Client: The target is a PqqD family protein from Actinomycetes: MSLLQLGNDAILDTTDGVGIILDTREGVYFQLNPTATLMVQTAMTCETEAEALRQLEQRIDASPEQLRAGLTKLIGQLTEHRLLARTDAAR

The starting binder is this nanobody: EVQLVESGGGLVQPGRSLTLSCAASGFTVSSKFMGWYRQAPGKQRELVAAIYRIRTFYADSVKGRFTISRDNAKNSIYLQMNSLRPEDTALYYCAATEPGSKDHYWGQGTQVTVSS

Predicted complex (target, then binder):
Amino acid sequence: MSLLQLGNDAILDTTDGVGIILDTREGVYFQLNPTATLMVQTAMTCETEAEALRQLEQRIDASPEQLRAGLTKLIGQLTEHRLLARTDAAR
Amino acid sequence: EVQLVESGGGLVQPGRSLTLSCAASGFTVSSKFMGWYRQAPGKQRELVAAIYRIRTFYADSVKGRFTISRDNAKNSIYLQMNSLRPEDTALYYCAATEPGSKDHYWGQGTQVTVSS
């Protein structure tokens, strides 16, 4: 299970080098800067935050603290907009 | 002032085709997420097709039958609707959205009725 999973109504598209998440339920789109695009892609392939941060450090010139804060903020924004898959926990 | 004006709706028999048009003013259609939505009586409005940058998106119920397109010179978007079915009957709206916004600019809609 990856650290980040998009919900069924969310589509990530990076084909033209610009990351975009489309919320098909609301017809809303979110344009991602290059750093956010890498963070989403990395978190979708990693099981843990530590693994994701290790990979991001190899590709982004930023301190570990900046990367962790950025990743936390990104996940929070995606959660607030209901773009992530629900966990199977009752909520 | 932003305006979206839909046209091209009508009454058609099942299996036939219609083309909807949406002329925009007050902004450039290539700069926004543009979409076609529809609302049947008693149902929620749903996204049917959308276009942004070089990409298009379609609802599963219309994929393969409907095609969205954009003409930047005419500042317009279109919806080609082929193989129309009675369940496609709805009021069709053109809409534009800013990045990250739930606020849409809506047209007044154009009615499509598919029946014998």

How does it sit on the target?

Consultant: The predictions give it no reliable placement. All structures and changes in binding discussed here are computed, not measured. Residues are numbered sequentially along each chain, not by an antibody scheme. Each variant is compared with the best binder so far, called the reference.

Client: What does Lys102Tyr, in the binder's CDR3, do?

Consultant: Lys102 has no contacts that can be trusted. The substitution is expected to enhance affinity, and this variant becomes the reference. The nanobody now has a defined pose, with Tyr102 against target Glu26, Val28 and Phe30. A ring probably covers this largely nonpolar patch better than a flexible, charged chain.

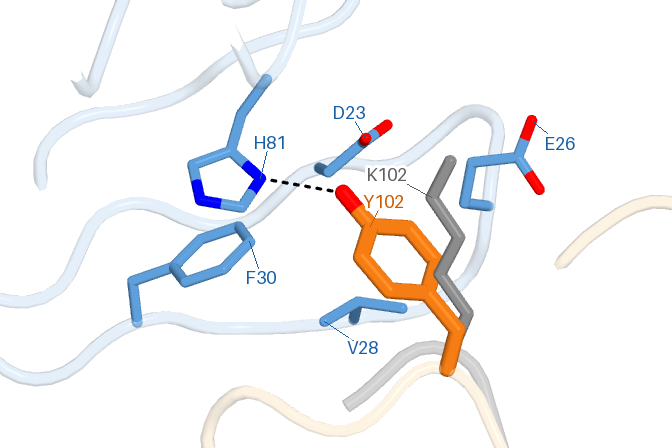
Lys102Tyr near target Glu26, Val28, Phe30 and His81, with the old side chain gray, the new one orange and target residues blue. Throughout, dashed lines are the polar contacts of just the one model drawn; some don't hold up in repeat predictions, and the text doesn't count them.

Client: And Thr97Val, in the same loop?

Consultant: Thr97 only grazes target Gly27. Predicted affinity is lower, and the pose becomes uncertain. Valine is similar in size, so the missing hydroxyl may matter here, though so faint a contact explains little.

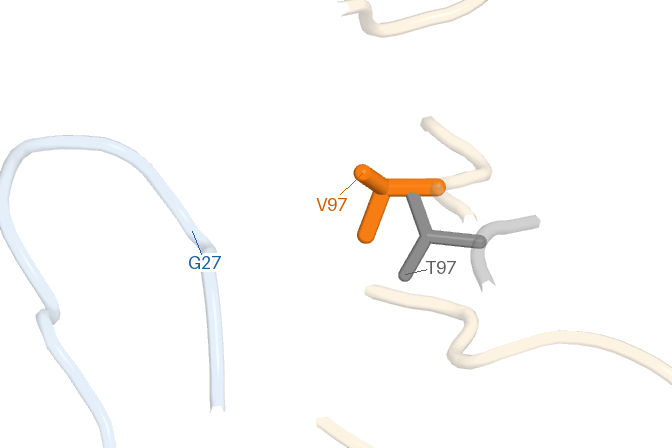
Thr97Val beside target Gly27.

Client: What about Phe33Asp/Tyr52Pro/Arg53Leu?

Consultant: Phe33, in CDR1, lies against target Leu22, Gly27 and Tyr29. In CDR2, Tyr52 hydrogen-bonds to target Asp13 and touches Ile20, while Arg53 forms a salt bridge with target Asp16 and touches Val18. The predicted effect is strongly negative, with no dependable pose. A charge on a nonpolar surface, a proline-constrained backbone and a lost salt bridge could each contribute.

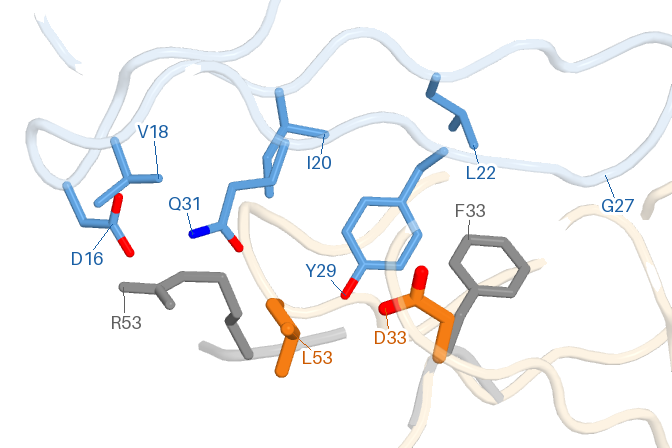
Phe33Asp and Arg53Leu, overlaid on the reference pose, with target Asp16, Val18, Leu22 and Tyr29.

Client: How does Glu98Arg fare?

Consultant: Glu98, in CDR3, makes no consistent contact with the target. Reversing its charge is predicted to be deleterious and leaves the placement unresolved. Contacts do not explain this; the loop's shape may be affected.

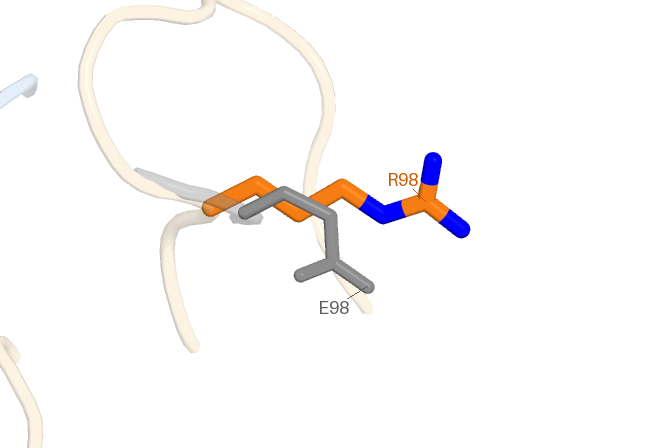
Glu98Arg, with no target residue near enough to draw.

Client: And Phe57Thr, in CDR2?

Consultant: Phe57 rests on target Ile11, Leu22 and Thr24. Threonine is expected to reduce affinity, and no clear pose emerges. It is probably too small and polar to cover that patch.

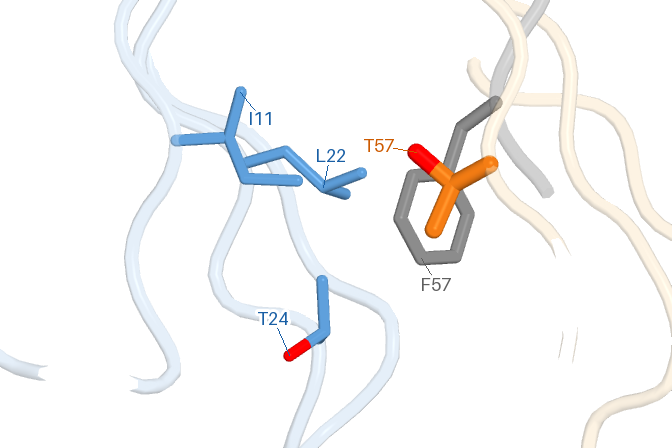
Phe57Thr with target Ile11, Leu22 and Thr24.

Client: What happens with Tyr52Leu/Arg53Met/Thr97His/His104Gln?

Consultant: Tyr52 meets target Asp13 and Ile20, Arg53 meets target Asp16 and Val18, and Thr97 grazes target Gly27. His104, in CDR3, hydrogen-bonds to the target backbone at Glu26 and Gly27. Predicted affinity is lower, without a trustworthy pose. Lost polar contacts are a plausible cause, but no one substitution can be singled out.

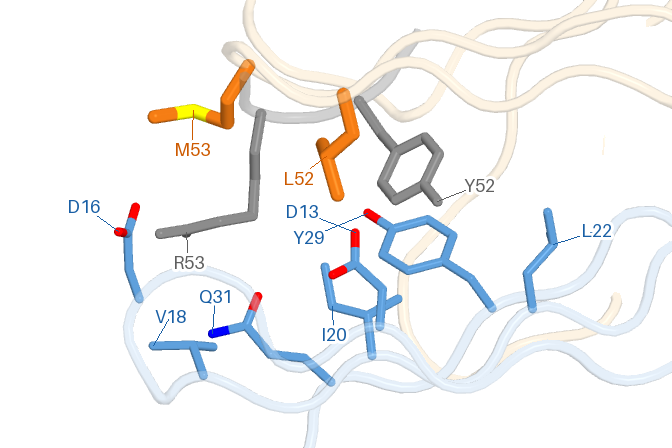
Tyr52Leu and Arg53Met near target Asp13, Asp16, Val18 and Ile20.

Client: And Phe33Leu/Tyr52Val/Arg55Leu/Phe57Tyr?

Consultant: The three old rings together cover target Ile11, Ile20, Leu22 and Tyr29, among others. Arg55, in CDR2, forms salt bridges with target Asp13 and Asp16, touches Ile20 and hydrogen-bonds to the backbone of Asp13 and Val18. Predicted affinity is much higher, making this the new reference.

Leu33 sits on target Leu22, Val28 and Tyr29, and Val52 on target Ile20 and Tyr29. Leu55 meets target Ile11, Asp13 and Leu22, and Tyr57 target Leu22 and Thr24. Nearby, binder Ile54 gains contact with target Thr15, binder Thr97 bonds to the backbone of target Gly27, and binder Arg53 trades its salt bridge for a bond to the backbone of target Val18. Compact aliphatic side chains may fit these nonpolar strands well enough to outweigh the lost charge pairs, though the credit belongs to the set.

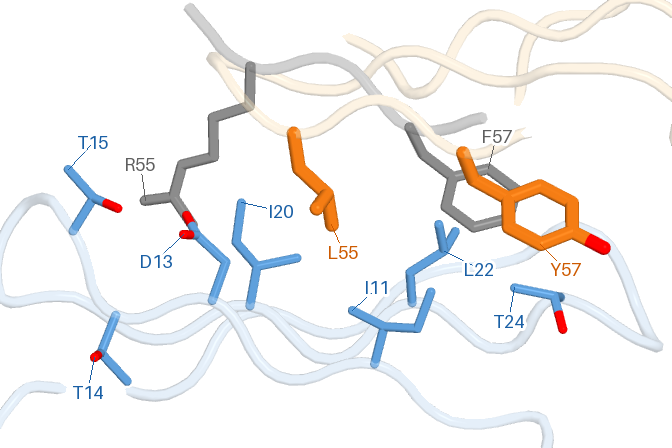
Arg55Leu and Phe57Tyr with target Ile11, Asp13, Leu22 and Thr24.

Client: What does Lys32Tyr/Thr97Val/Pro99Asp do?

Consultant: Lys32, in CDR1, brushes target Tyr29. Thr97 has its bond to target Gly27 and touches Val28, and Pro99, in CDR3, leans on target Tyr29 and Gln31. The combination is predicted to be beneficial and is carried forward as the reference.

Asp99 keeps proline's contacts, adding a hydrogen bond from its own backbone to target Tyr29 and another to the backbone of target Gln31. Tyr32 and Val97 make only glancing contacts. The backbone of binder Ser31 also bonds to target Tyr29, and Arg53 returns to its salt bridge with target Asp16. Replacing proline frees a backbone NH, which may account for the gain. Thr97Val, unfavorable alone earlier, may simply be carried along.

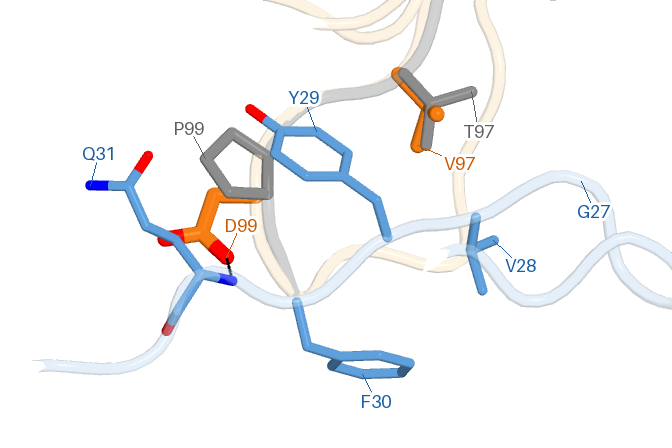
Pro99Asp and Thr97Val along target Gly27, Val28, Tyr29 and Gln31.

Client: How about Arg53Leu/Asp99Ser/Tyr102Arg?

Consultant: Arg53 now pairs with target Asp16, touches Val18 and Ile20 and hydrogen-bonds to Gln31. Asp99 engages target Tyr29 and Gln31. Tyr102 covers target Glu26, Val28, Phe30 and His81, hydrogen-bonding to the last. This variant is expected to reduce affinity greatly.

Leu53 keeps only target Ile20. Arg102 pairs with target Glu26 and bonds to the His81 backbone, but loses the ring's packing. Ser99 retains both hydrogen bonds, so positions 53 and 102 are the likelier causes.

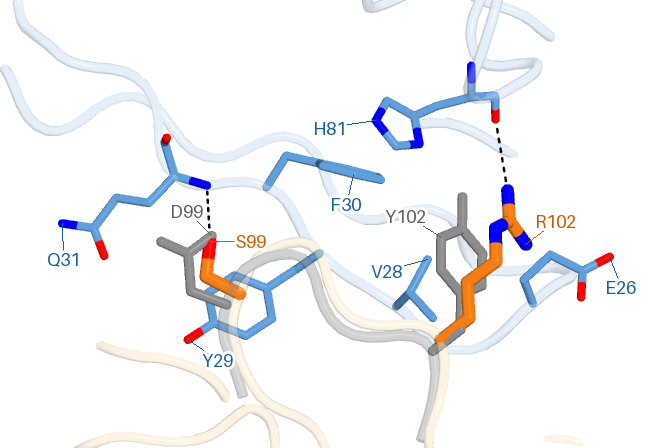
Tyr102Arg and Asp99Ser with target Glu26, Tyr29, Gln31 and His81.

Client: And Tyr32Lys/Asp99Pro/Ser101Thr?

Consultant: Tyr32 skims target Tyr29, Asp99 bonds to target Tyr29 and Gln31, and Ser101, in CDR3, skims target Val28. The predicted effect is negative. Lys32 and Thr101 remain marginal, while Pro99 keeps the packing but neither hydrogen bond. Binder Ser31 loses its bond too, and Arg53 switches from target Asp16 to Asp13. Proline's missing NH is a reasonable suspect, though it is not isolated here.

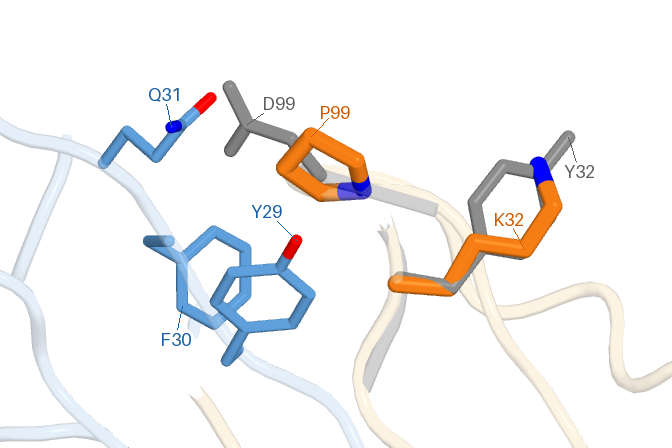
Asp99Pro and Tyr32Lys near target Tyr29, Phe30 and Gln31.

Client: What about Asp99Gly alone?

Consultant: Asp99 both packs against and bonds to target Tyr29 and Gln31. Glycine is predicted to be about neutral, so the reference stays. Only its backbone hydrogen bond to target Tyr29 remains, suggesting that the aspartate side chain is dispensable.

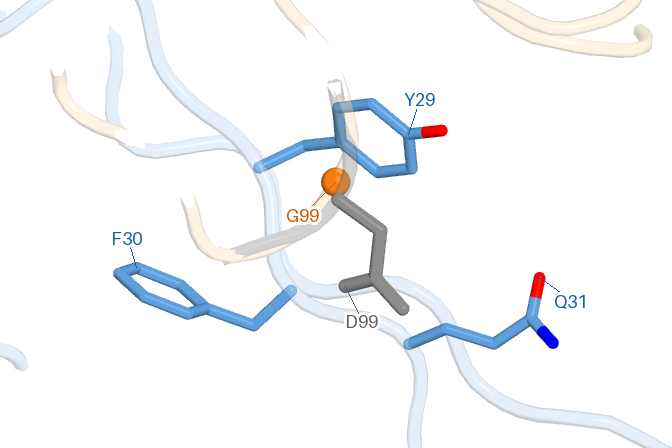
Asp99Gly beside target Tyr29, Phe30 and Gln31.

Client: And Asp99Phe?

Consultant: Starting from those same contacts with target Tyr29 and Gln31, predicted affinity is lower. Phe99 touches both residues but bonds to neither, and binder Tyr102 no longer packs against target His81. The bulky ring may displace the loop. As with proline and glycine, the outcome seems to follow the backbone bond.

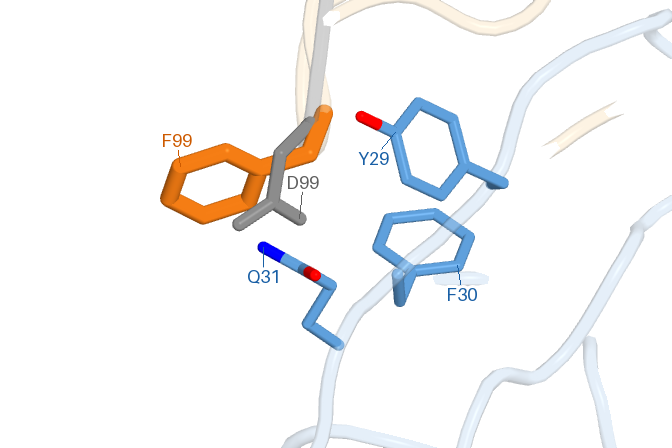
Asp99Phe beside target Tyr29, Phe30 and Gln31.

Client: What does Tyr57Phe do?

Consultant: In the reference, Tyr57 lies across target Ile11, Leu22 and Thr24. Predicted affinity is essentially unchanged, and tyrosine is retained. Phenylalanine covers the same residues. Together with the earlier threonine result, this suggests that the ring matters and the hydroxyl adds little.

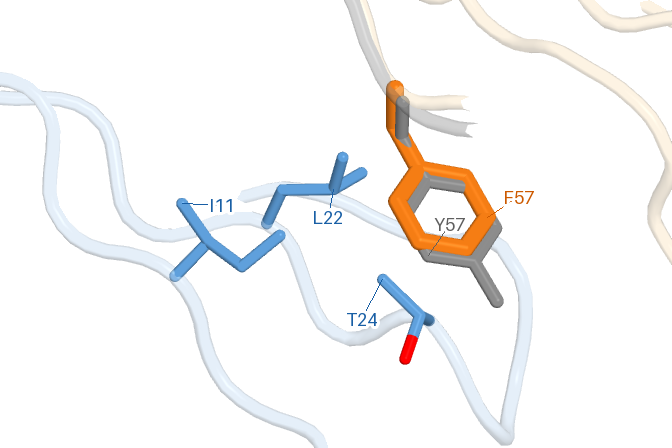
Tyr57Phe with target Ile11, Leu22 and Thr24.

Client: How does Arg53Met compare?

Consultant: Arg53 makes polar contacts with target Asp16 and Gln31 while lying over Val18 and Ile20. Methionine is predicted to be deleterious. It preserves the nonpolar contacts but loses the salt bridge and hydrogen bond, so arginine's charged tip appears to contribute.

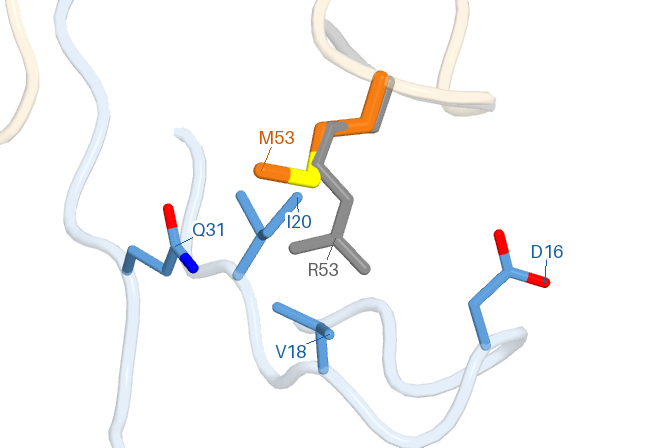
Arg53Met among target Asp16, Val18, Ile20 and Gln31.

Client: And Leu33Val/Tyr57Arg/Tyr102Ser?

Consultant: Leu33 covers target Leu22, Val28 and Tyr29, Tyr57 the patch around target Ile11, and Tyr102 the one around target Phe30. Predicted affinity is far lower, and the nanobody has no settled placement. Shrinking two side chains and charging a third probably weakens packing across the interface.

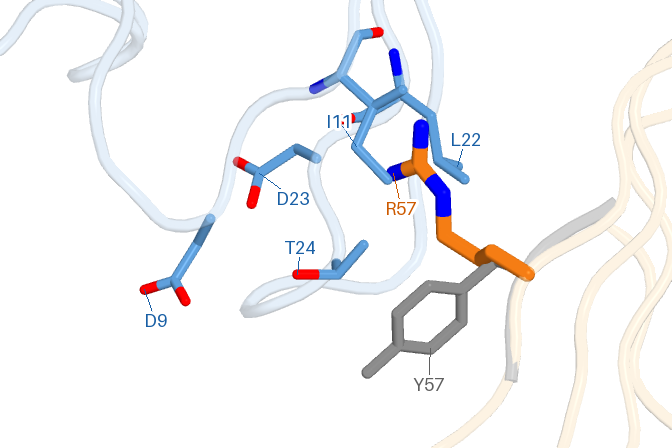
Tyr57Arg, overlaid on the reference pose, near target Ile11, Leu22 and Thr24.

Client: What about Tyr102Lys alone?

Consultant: Tyr102 contacts target Glu26, Val28, Phe30 and His81. Restoring the original lysine is expected to reduce affinity. It merely brushes target Val28 and forms no salt bridge with Glu26, supporting the idea that this site favors a ring over a positive charge.

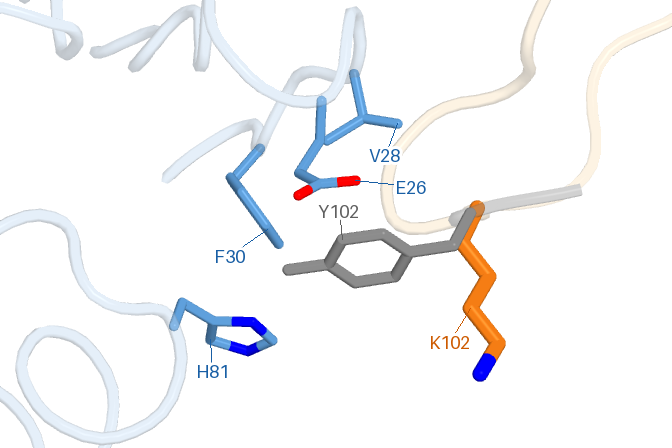
Tyr102Lys with target Glu26, Val28, Phe30 and His81.

Client: What comes of Arg53Leu/Ile54Gly/Leu55His/Asp99Ser?

Consultant: Arg53 links target Asp16 and Gln31, Ile54 touches target Thr15, Leu55 covers target Ile11, Asp13 and Leu22, and Asp99 bonds to target Tyr29 and Gln31. The set is predicted to be strongly deleterious.

Leu53 hardly reaches the target, and Gly54 makes no lasting contact. His55 hydrogen-bonds to target Asp13 and touches Thr15 and Ile20, but leaves Ile11 and Leu22. Ser99 lacks the backbone bond to target Tyr29 this time, and binder Leu33 and Val52 lose some packing. The cost probably reflects a broad loosening around CDR2.

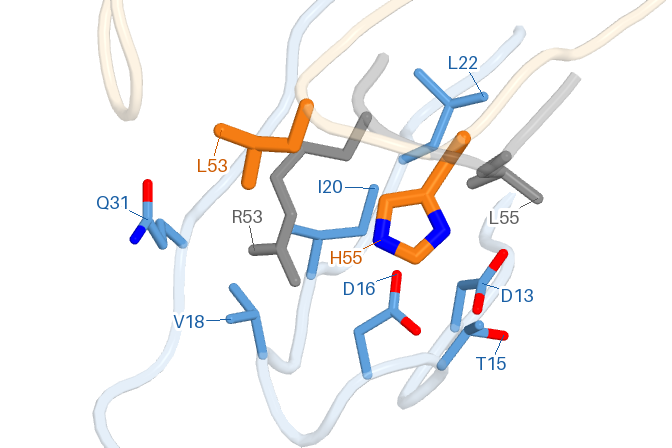
Leu55His and Arg53Leu near target Asp13, Thr15, Asp16 and Ile20.

Client: And Arg53Asp/Ile54Thr/Val97Thr/Tyr102Arg?

Consultant: Arg53 pairs with target Asp16, Ile54 meets target Thr15, Val97 skims target Gly27 through Tyr29, and Tyr102 covers the patch around target Phe30. The predicted effect is large and negative.

Asp53 keeps only target Ile20, and Thr54 makes faint contacts. Thr97 regains its bond to the backbone of target Gly27, and Arg102 pairs with target Glu26 and touches Val28. Those gains apparently cannot offset losing the ring and placing an acid near target Asp16.

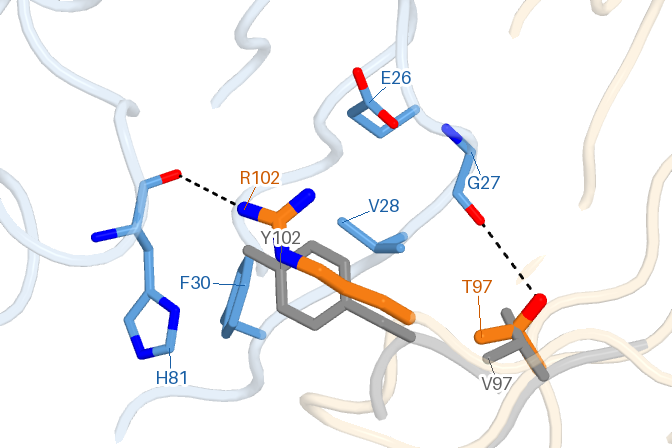
Tyr102Arg and Val97Thr with target Glu26, Gly27, Val28 and Phe30.

Client: How about Leu33Asn/Tyr57Lys/Glu98Arg?

Consultant: Leu33 and Tyr57 share target Leu22 and cover its neighbors, while Glu98 just reaches target Tyr29. This is expected to reduce affinity sharply, and no reliable pose remains. Polar side chains probably suit that nonpolar surface poorly, and Glu98Arg, unfavorable alone earlier, may add to the cost.

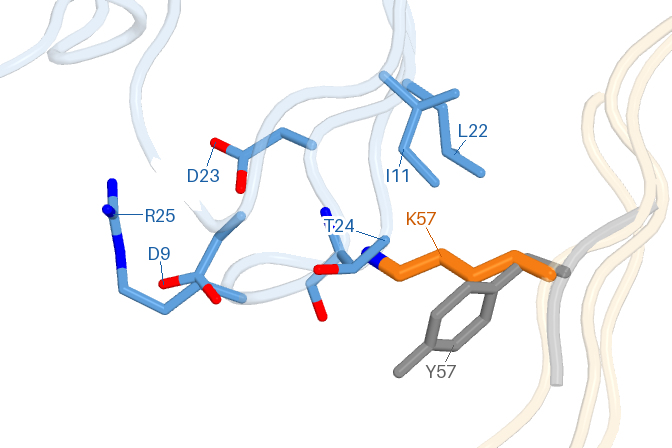
Tyr57Lys, overlaid on the reference pose, near target Ile11, Leu22 and Thr24.

Client: Which design is best overall?

Consultant: The one carrying Lys32Tyr/Phe33Leu/Tyr52Val/Arg55Leu/Phe57Tyr/Thr97Val/Pro99Asp/Lys102Tyr. Its predicted affinity is far higher than the starting design's, and its interface is modelled with confidence. Its sequence is: EVQLVESGGGLVQPGRSLTLSCAASGFTVSSYLMGWYRQAPGKQRELVAAIVRILTYYADSVKGRFTISRDNAKNSIYLQMNSLRPEDTALYYCAAVEDGSYDHYWGQGTQVTVSS

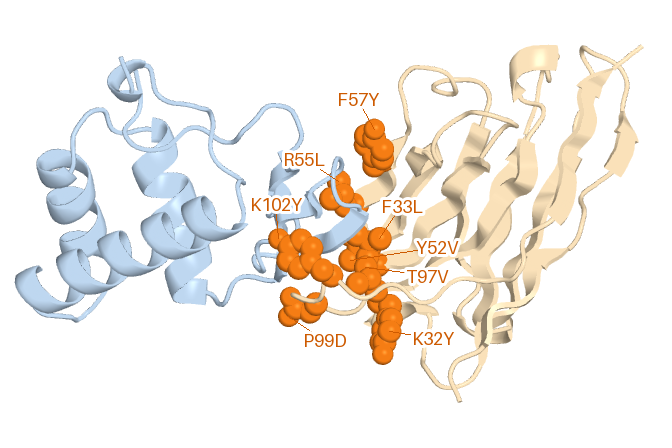
The whole final complex, target pale blue and binder pale orange, with side chains that differ from the start as orange spheres.

Client: So what does this target want from a binder?

Consultant: The predictions favor nonpolar cover for the target's strands, especially Ile11, Ile20, Leu22, Val28, Tyr29 and Phe30. On the binder, that means tyrosine at 102, either tyrosine or phenylalanine at 57, and aliphatic residues at 33, 52 and 55, although those three are supported only as a group.

They also favor Arg53, reaching target Asp16 and Gln31, and a residue at 99, such as aspartate or glycine, that preserves the backbone bond to target Tyr29. The backbones of binder Ser31 and Gly100 bond to that same tyrosine, and binder His104 bonds to the backbone of target Gly27.

They argue against proline or a bulky ring at 99, arginine at 98, small or charged replacements for the rings at 57 and 102, and, on the evidence of combined substitutions only, polar residues at 33.